# Interface edits in a nanobody designed against a bacterial MoaD/ThiS family protein

The nanobody covers a sheet face of its target, a bacterial MoaD/ThiS family protein. Phenylalanine and methionine side chains form a hydrophobic patch there, bordered by loops and several arginines.

Target sequence: MIIVNFFTTLRSYLKSRQARIYAEDITILELLQRCEIETGKALVSKLIAEDGTLIPGVMILINGQNILHLQGIRTIVRNGADVAIFPPKSTE

Starting nanobody: EVQLVESGGGLVQPGRSLTLSCAASGFTVDFDFMGWYRQAPGKQRELVAAIEGGDTTYADSVKGRFTISRDNAKNSIYLQMNSLRPEDTALYYCAAYTYVENVMYWGQGTQVTVSS

Predicted complex (target, then binder):
């Protein structure tokens, strides 16, 4: 099980503090798509630009490591990981 | 420049308690998030506890045993660790984040060892 913790305005937007995703090895992109199913809210378009890069101000950590220092949205999240998602400050 | 300094780690017996402290200095803006991560030998770093605008978050493995608190006047956070177990043995890191800089700051870590 992968635990996804939402921070700041994402909590009020998603009406959830976290999502629990049952998967073994999936990409960050796939993980975000799973979170959309769990919350019923759009999430990928809030965090990822059309060219596949993170929207400026977004930070996503896997076990405390920023995905920009890994493989970005294609980074594999393993079973048992924790993921932290921080949205851009300027919007809800 | 921003510095986070952890203290309070040590060697303790199972079932005992420790309090970790983290003092932040050298910053020009308030942190939006502060928290504790830990890394045990051979394991990945994991979130232990976080505090953000008065809201707290805990890992399932520590819920009910650990309590995070914040002293706004000193820009410090604390981790009260009760009922310590051998699996809590790890290097504990203080972390802080601000949207102004969009950067996570890390301390050097303080070691907690729980052993008979």
């Amino acid at each position: 099980m992968i635990i996804v913790n939402f921070f700041t305005t994402l909590r009020s937007y998603l009406k959830s503090r976290q999502a629990r995703i049952y998967a073994e090895d999936i990409t960050i992109l796939e993980l975000l798509q799973r979170c959309e199913i769990e919350t019923g809210k759009a999430l990928v378009s809030k965090l990822i630009a059309e060219d596949g890069t993170l929207i400026p101000g977004v930070m996503i950590l896997i076990n405390g490591q920023n995905i920009l220092h890994l493989q970005g949205i294609r980074t594999i999240v393993r079973n048992g990981a924790d993921v932290a998602i921080f949205p851009p400050k300027s919007t809800e | 420049e921003v510095q986070l300094v952890e203290s309070g780690g040590g060697l303790v017996q199972p079932g005992r308690s420790l309090t970790l402290s983290c003092a932040a200095s050298g910053f020009t803006v308030d942190f939006d998030f502060m928290g504790w991560y830990r890394q045990a030998p051979g394991k990945q770093r994991e979130l232990v506890a976080a505090i953000e605008g008065g809201d707290t978050t805990y890992a399932d493995s520590v819920k009910g045993r650990f309590t995070i608190s914040r002293d706004n006047a000193k820009n410090s956070i604390y981790l009260q660790m009760n009922s310590l177990r051998p699996e809590d043995t790890a290097l504990y890191y203080c972390a802080a984040y601000t949207y102004v800089e969009n950067v996570m700051y890390w301390g050097q870590g303080t070691q907690v060892t729980v052993s008979s």

All structures and outcomes here are computed rather than measured, with each effect judged at a predicted interface. Numbering is sequential along each chain and follows no antibody scheme. Target residues are labelled as such; all others belong to the binder.

Initially, Phe33, Tyr97 and Met104 cover the patch formed by target Phe7, Met59 and Phe86, while Asp55 and Asp60 pair with target arginines. Each mutant is compared with the parent sequence, meaning the best design up to that point.

## Phenylalanine 33 to serine and tyrosine 99 to glutamine

With Ser33 in CDR1 and Gln99 in CDR3, predicted affinity increases greatly. Phe33 rests against target Phe7 and Phe86, which serine hardly reaches. Gln99 keeps the tyrosine's hydrogen bond to the target Pro87 backbone and its contact with target Lys89, but releases target Thr8 and Pro88.

Meanwhile, Leu47, Glu52 and Tyr97 gain packing against target Asn5, Arg11 and Thr8, respectively. Removing bulk may let the binder settle differently, although neither edit can be credited alone. Both are carried forward.

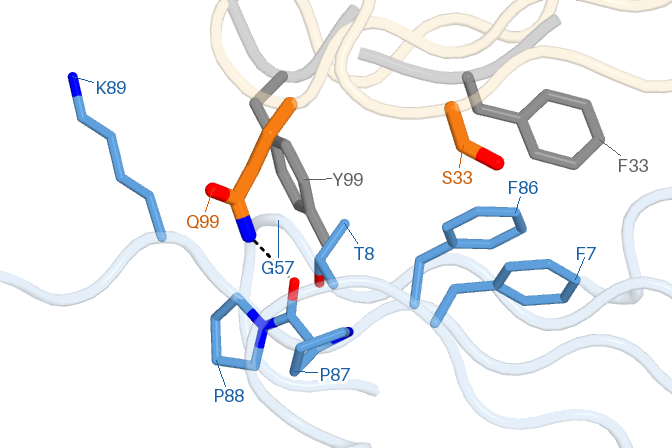
Phenylalanine 33 to serine and tyrosine 99 to glutamine near target Phe7, Phe86 and Pro87, with old side chains gray, new ones orange and target residues blue. In every panel, a dashed line is a polar contact in that particular model; the text goes by what most predictions agree on, which may be fewer bonds.

## Glutamate 52 to arginine and tyrosine 58 to phenylalanine

These CDR2 edits are predicted to impair binding severely. In the parent sequence, Glu52 forms a salt bridge with target Arg11 and a hydrogen bond to the target Thr8 backbone, whereas Tyr58 only grazes target Gln18. The mutant cannot be placed reliably, plausibly because Arg52 brings a positive charge to another arginine.

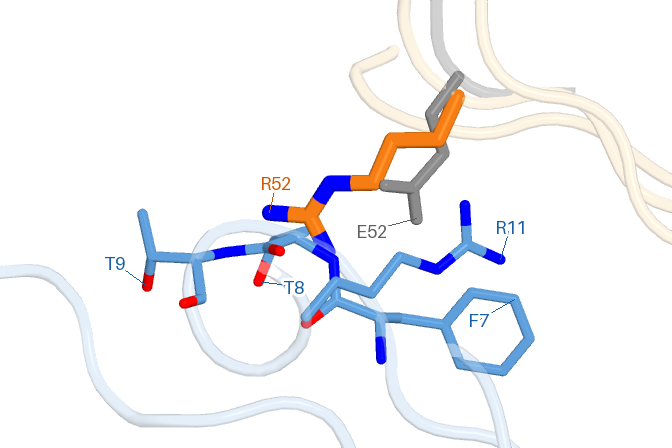
Glutamate 52 to arginine, overlaid on the parent pose beside target Thr8 and Arg11.

## Serine 33 to proline and tyrosine 97 to methionine

The mutant carrying Pro33 and Met97 is expected to be a much weaker binder. Proline reaches target Phe7 and Phe86 better than serine does. Methionine, however, retains only target Phe86 among the tyrosine's partners, losing target Thr8 and Met59, and Met104 leaves target Phe86. Thinner coverage of the patch may be responsible.

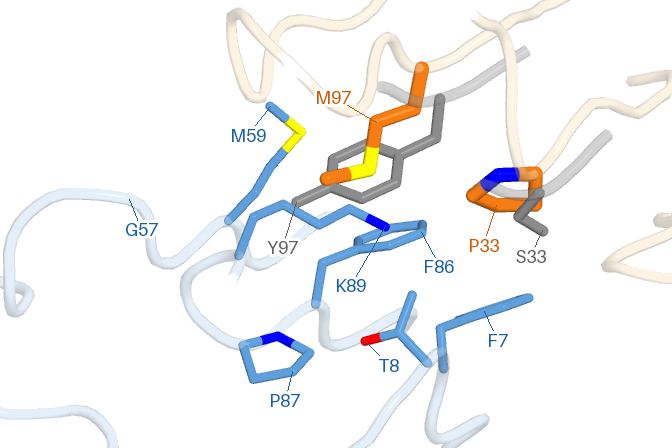
Serine 33 to proline and tyrosine 97 to methionine, with target Phe7, Met59 and Phe86.

## Tyrosine 97 to phenylalanine and asparagine 102 to serine

The modelled interaction gets weaker with these CDR3 edits. Phe97 keeps the tyrosine's packing partners, and Ser102 stays against target Gly57 while adding a hydrogen bond to its backbone. The contacts do not explain the decline.

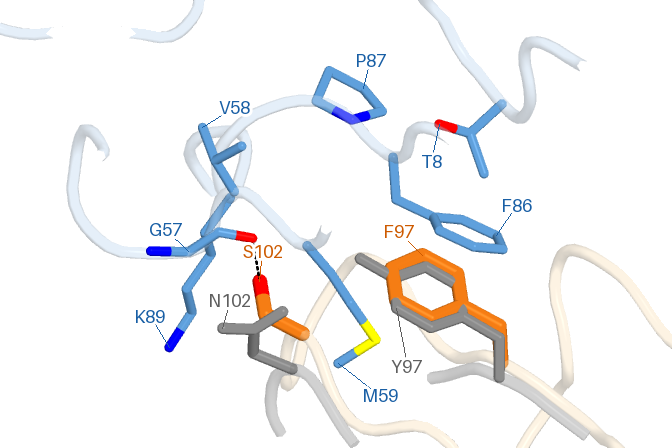
Tyrosine 97 to phenylalanine and asparagine 102 to serine, with target Gly57, Met59 and Phe86.

## Serine 33 to asparagine and valine 100 to proline

Predicted affinity decreases sharply with Asn33 and Pro100. Asparagine gains contact with target Phe86, while proline, like valine, only brushes target Lys89. Despite new contacts from Tyr37 and Asn102, the three packing contacts gained in the first mutant disappear. A polar amide on the patch or a constrained CDR3 could each contribute.

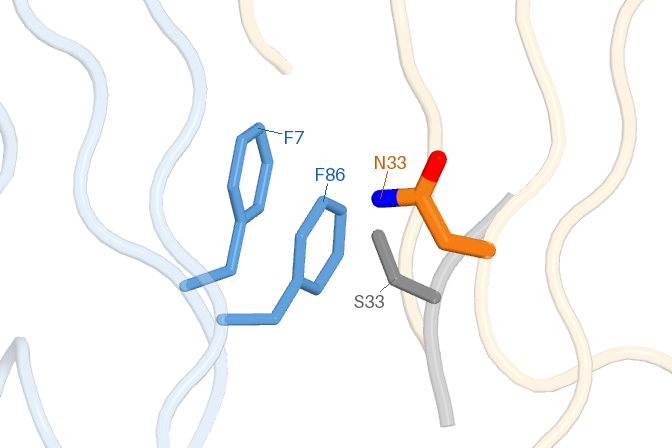
Serine 33 to asparagine beside target Phe7 and Phe86.

## Threonine 57 to aspartate and asparagine 102 to valine

Together, Asp57 and Val102 leave predicted affinity essentially unchanged. Aspartate replaces the threonine's hydrogen bond to target Arg11 with salt bridges to target Arg11 and Arg17, and valine maintains contact with target Gly57. The extra charge may add little because Asp55 already pairs with both arginines. Neither edit is kept.

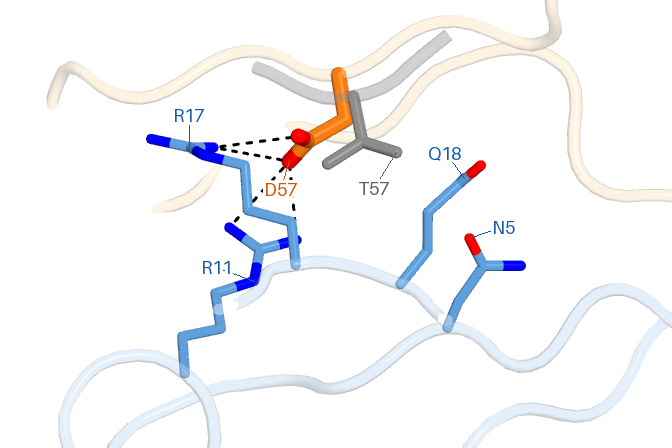
Threonine 57 to aspartate beside target Arg11 and Arg17.

## Threonine 57 to tyrosine and tyrosine 97 to isoleucine

Combining Tyr57 with Ile97 is predicted to weaken binding greatly. The edits remove a small hydrogen-bonding partner of target Arg11 and an aromatic ring lying on target Thr8, Met59 and Phe86. No dependable binding orientation emerges, so the new contacts are unknown.

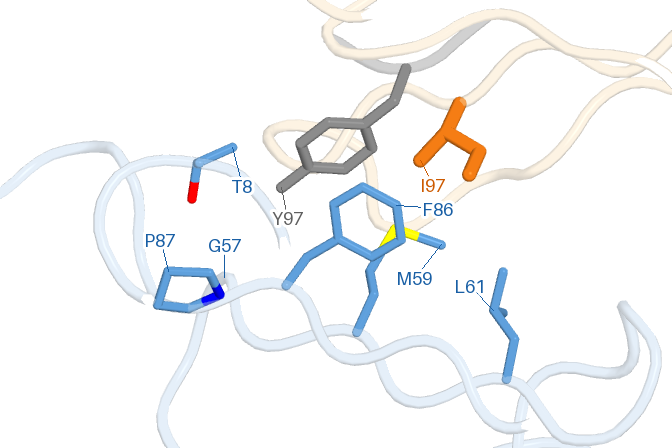
Tyrosine 97 to isoleucine near target Met59, Leu61 and Phe86.

## Glutamate 52 to phenylalanine

With Phe52 as the only edit, the modelled interaction gets much weaker, and the arrangement of the complex becomes uncertain. A phenyl ring can reproduce neither the salt bridge to target Arg11 nor the hydrogen bond to the target Thr8 backbone, suggesting that these polar contacts help anchor CDR2.

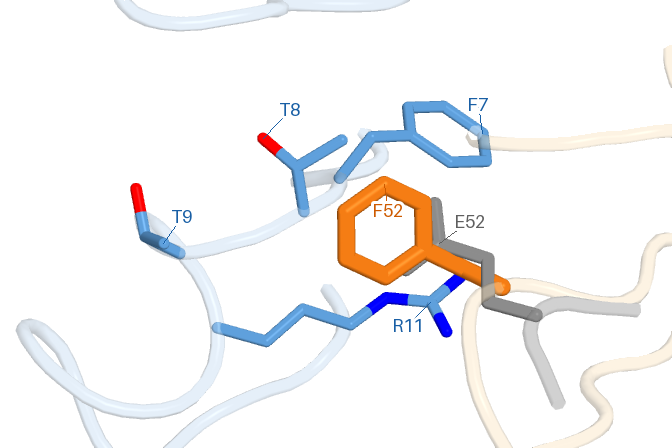
Glutamate 52 to phenylalanine, overlaid on the parent pose near target Phe7, Thr8 and Arg11.

## Aspartate 32 to leucine

Leucine at this CDR1 position causes a large decrease in predicted affinity. It leans on target Thr8, which aspartate scarcely contacts, but Glu52 loses its salt bridge to target Arg11 and Met104 loses target Met59. The local gain appears to disturb more valuable contacts.

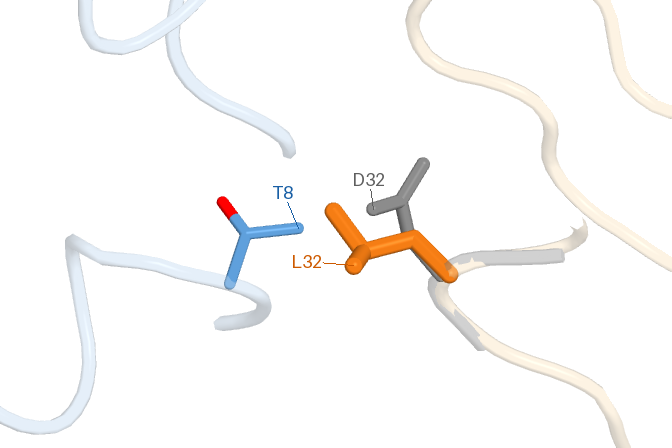
Aspartate 32 to leucine beside target Thr8.

## Glutamate 52 to valine and tyrosine 97 to methionine

A far weaker binder is expected from Val52 with Met97. The mutant lacks both the carboxylate facing target Arg11 and the ring covering target Met59 and Phe86, and its placement is unresolved. Either loss could contribute.

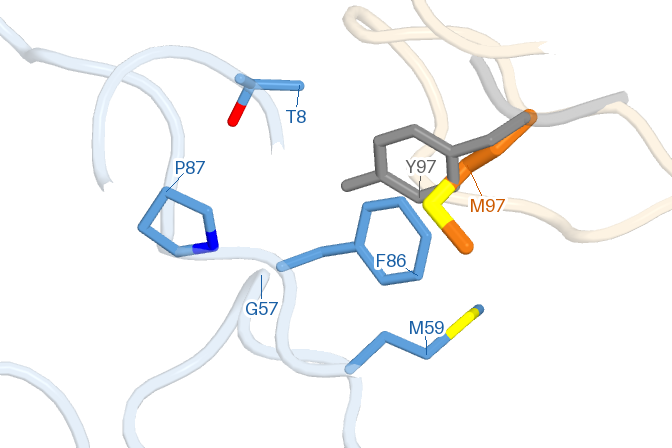
Tyrosine 97 to methionine, overlaid on the parent pose near target Met59 and Phe86.

## Threonine 98 to serine

Serine at this CDR3 position is predicted to improve binding. Neither residue contacts the target consistently, and packing is lost between Glu52 and target Arg11 and between Tyr97 and target Thr8. The contacts leave the gain unexplained, although an effect on loop shape is possible. Ser98 joins the parent sequence.

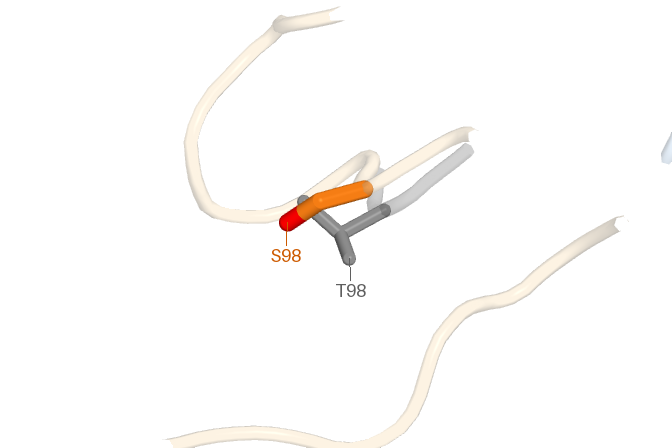
Threonine 98 to serine, with no target residue close enough to draw.

## Valine 100 to glutamate

The modelled interaction stays about the same with Glu100. Like valine, it only skims target Lys89, and no salt bridge forms despite the opposite charges. Val100 is retained.

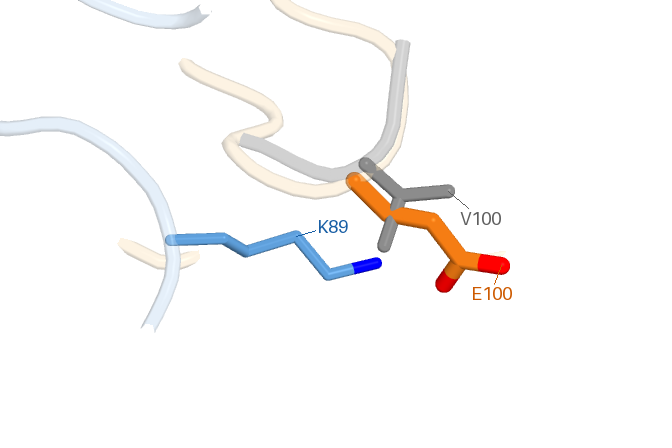
Valine 100 to glutamate beside target Lys89.

## Threonine 57 to alanine

Alanine here is predicted to weaken binding. It loses the hydrogen bond to target Arg11 and makes only marginal contact with target Arg17. Ala50 also leaves target Phe7, although Tyr97 regains target Thr8. Given the tolerated aspartate mutant, this position seems to favor a compact side chain that offers arginine an oxygen.

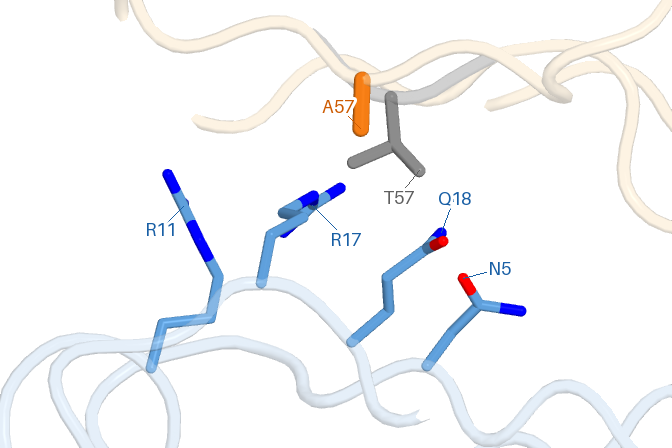
Threonine 57 to alanine near target Arg11 and Arg17.

## Tyrosine 97 to isoleucine

Predicted affinity decreases when Ile97 is introduced alone. It keeps target Met59 and Phe86 and adds target Leu61, while Asp32 gains a salt bridge to target Lys89. However, Gln44, Leu47 and Asn102 lose packing against target Asn63, Asn5 and Gly57, respectively. The branched side chain may seat the binder less favorably than tyrosine does.

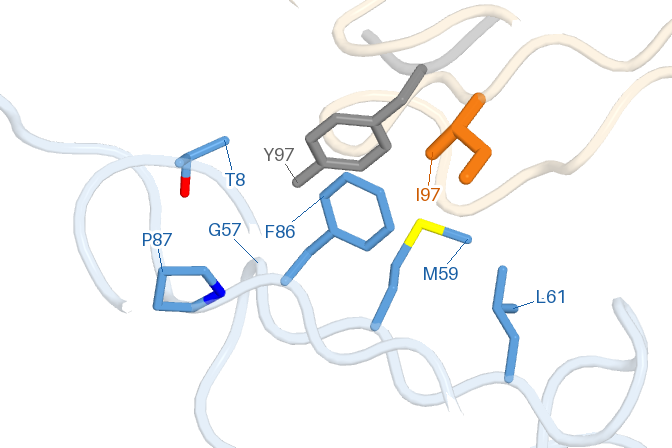
Tyrosine 97 to isoleucine among target Gly57, Met59, Leu61 and Phe86.

## Serine 33 to isoleucine and glycine 53 to isoleucine

The two isoleucines are predicted to strengthen binding. Ile33 fits against target Phe7, Thr8 and Phe86, where serine offers little, whereas position 53 has no persistent target contact before or after. Tyr37 gains target Gly64 and the Arg45 backbone hydrogen-bonds to target Asn63, although Leu47, Glu52 and Met104 each lose some packing.

Better hydrophobic coverage by Ile33 is a plausible cause, but an indirect contribution from Ile53 cannot be excluded. Both enter the parent sequence.

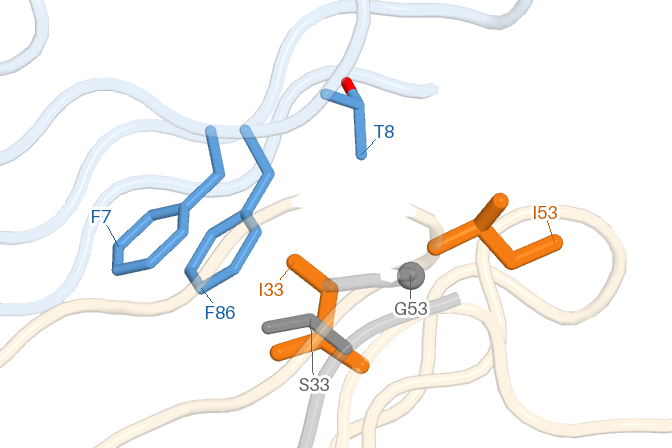
Serine 33 to isoleucine and glycine 53 to isoleucine, with target Phe7, Thr8 and Phe86.

## Isoleucine 33 to phenylalanine and tyrosine 97 to valine

With Phe33 and Val97, the modelled interaction gets far weaker. Both still touch the patch, but position 33 loses target Thr8, Met104 loses target Met59, Asn102 loses target Gly57, and the Arg45 hydrogen bond disappears. New contacts from Asp32 and Gln99 apparently fail to compensate, suggesting that side-chain shape matters here alongside hydrophobicity.

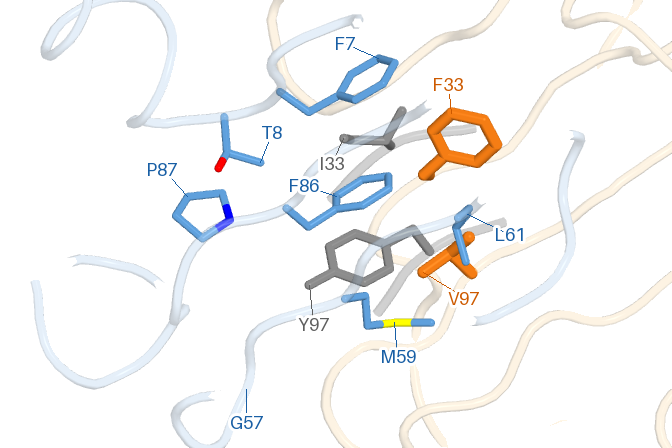
Isoleucine 33 to phenylalanine and tyrosine 97 to valine, with target Phe7, Met59 and Phe86.

## Glutamate 52 to isoleucine and threonine 56 to glutamate

Pairing Ile52 with Glu56 is predicted to impair binding greatly. Thr56 lies at the fringe of target Arg11 and Arg17, but an acid there apparently cannot replace the bonds from Glu52 to target Thr8 and Arg11. The mutant has no trustworthy bound structure.

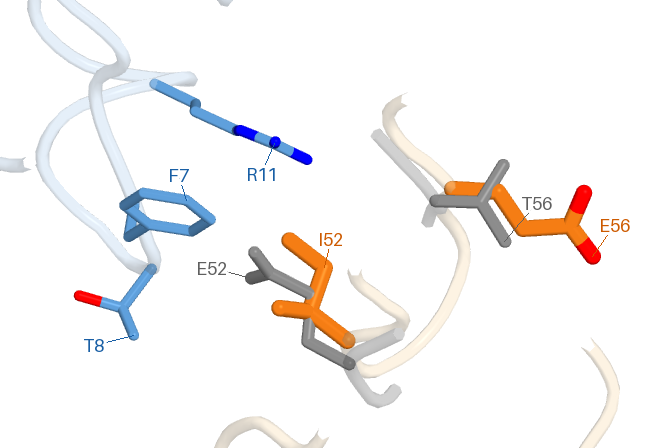
Glutamate 52 to isoleucine and threonine 56 to glutamate, with target Phe7, Thr8 and Arg11.

## Asparagine 102 to aspartate

The Asp102 mutant is expected to be a weaker binder. Both side chains rest against target Gly57, so the contacts offer no clear explanation. A negative charge may be poorly suited to the backbone carbonyls of this target loop.

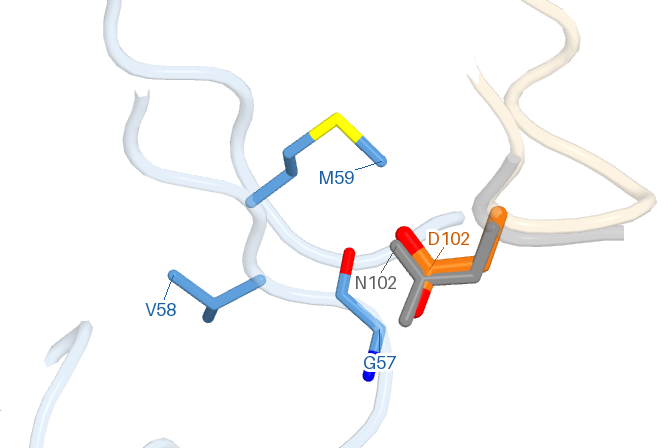
Asparagine 102 to aspartate beside target Gly57, Val58 and Met59.

## The resulting design and the target's preferences

The best design overall carries Ile33, Ile53, Ser98 and Gln99, and is expected to be a much stronger binder than the starting nanobody.

Final sequence: EVQLVESGGGLVQPGRSLTLSCAASGFTVDFDIMGWYRQAPGKQRELVAAIEIGDTTYADSVKGRFTISRDNAKNSIYLQMNSLRPEDTALYYCAAYSQVENVMYWGQGTQVTVSS

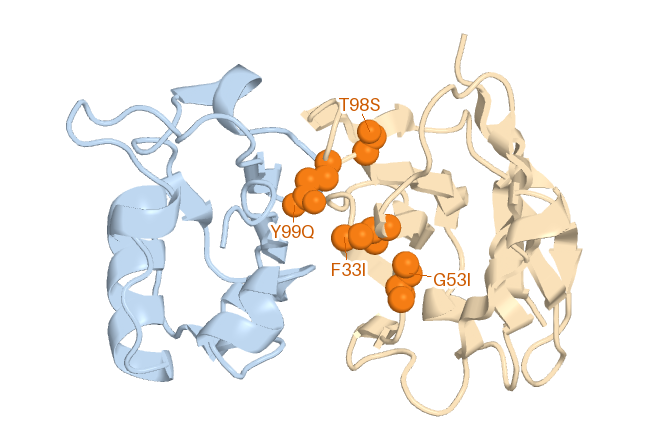
The whole final complex, with the target pale blue, the binder pale orange and side chains that differ from the start as orange spheres.

The predictions favor covering target Phe7, Met59 and Phe86 with a branched hydrophobic residue at 33, tyrosine at 97 and methionine at 104. Beside this patch they favor acidic and small polar groups: Glu52 links target Thr8 and Arg11, supported by Asp55 and Thr57. Gln99 and a neutral residue at 102 meet the target loops, while the small Ser98 seems to help indirectly. The preferences at 33, 53 and 99 rest on paired edits. Framework residues, including Tyr37, Arg45, Leu47, Asp60 and Trp106, extend the interface but are not varied.

The predictions disfavor replacing Glu52 or Tyr97, trimming position 57 to alanine, and placing leucine at 32 or aspartate at 102. Extra acids near the target's basic residues bring no evident predicted benefit, and a new local contact is best weighed against what the rest of the interface loses.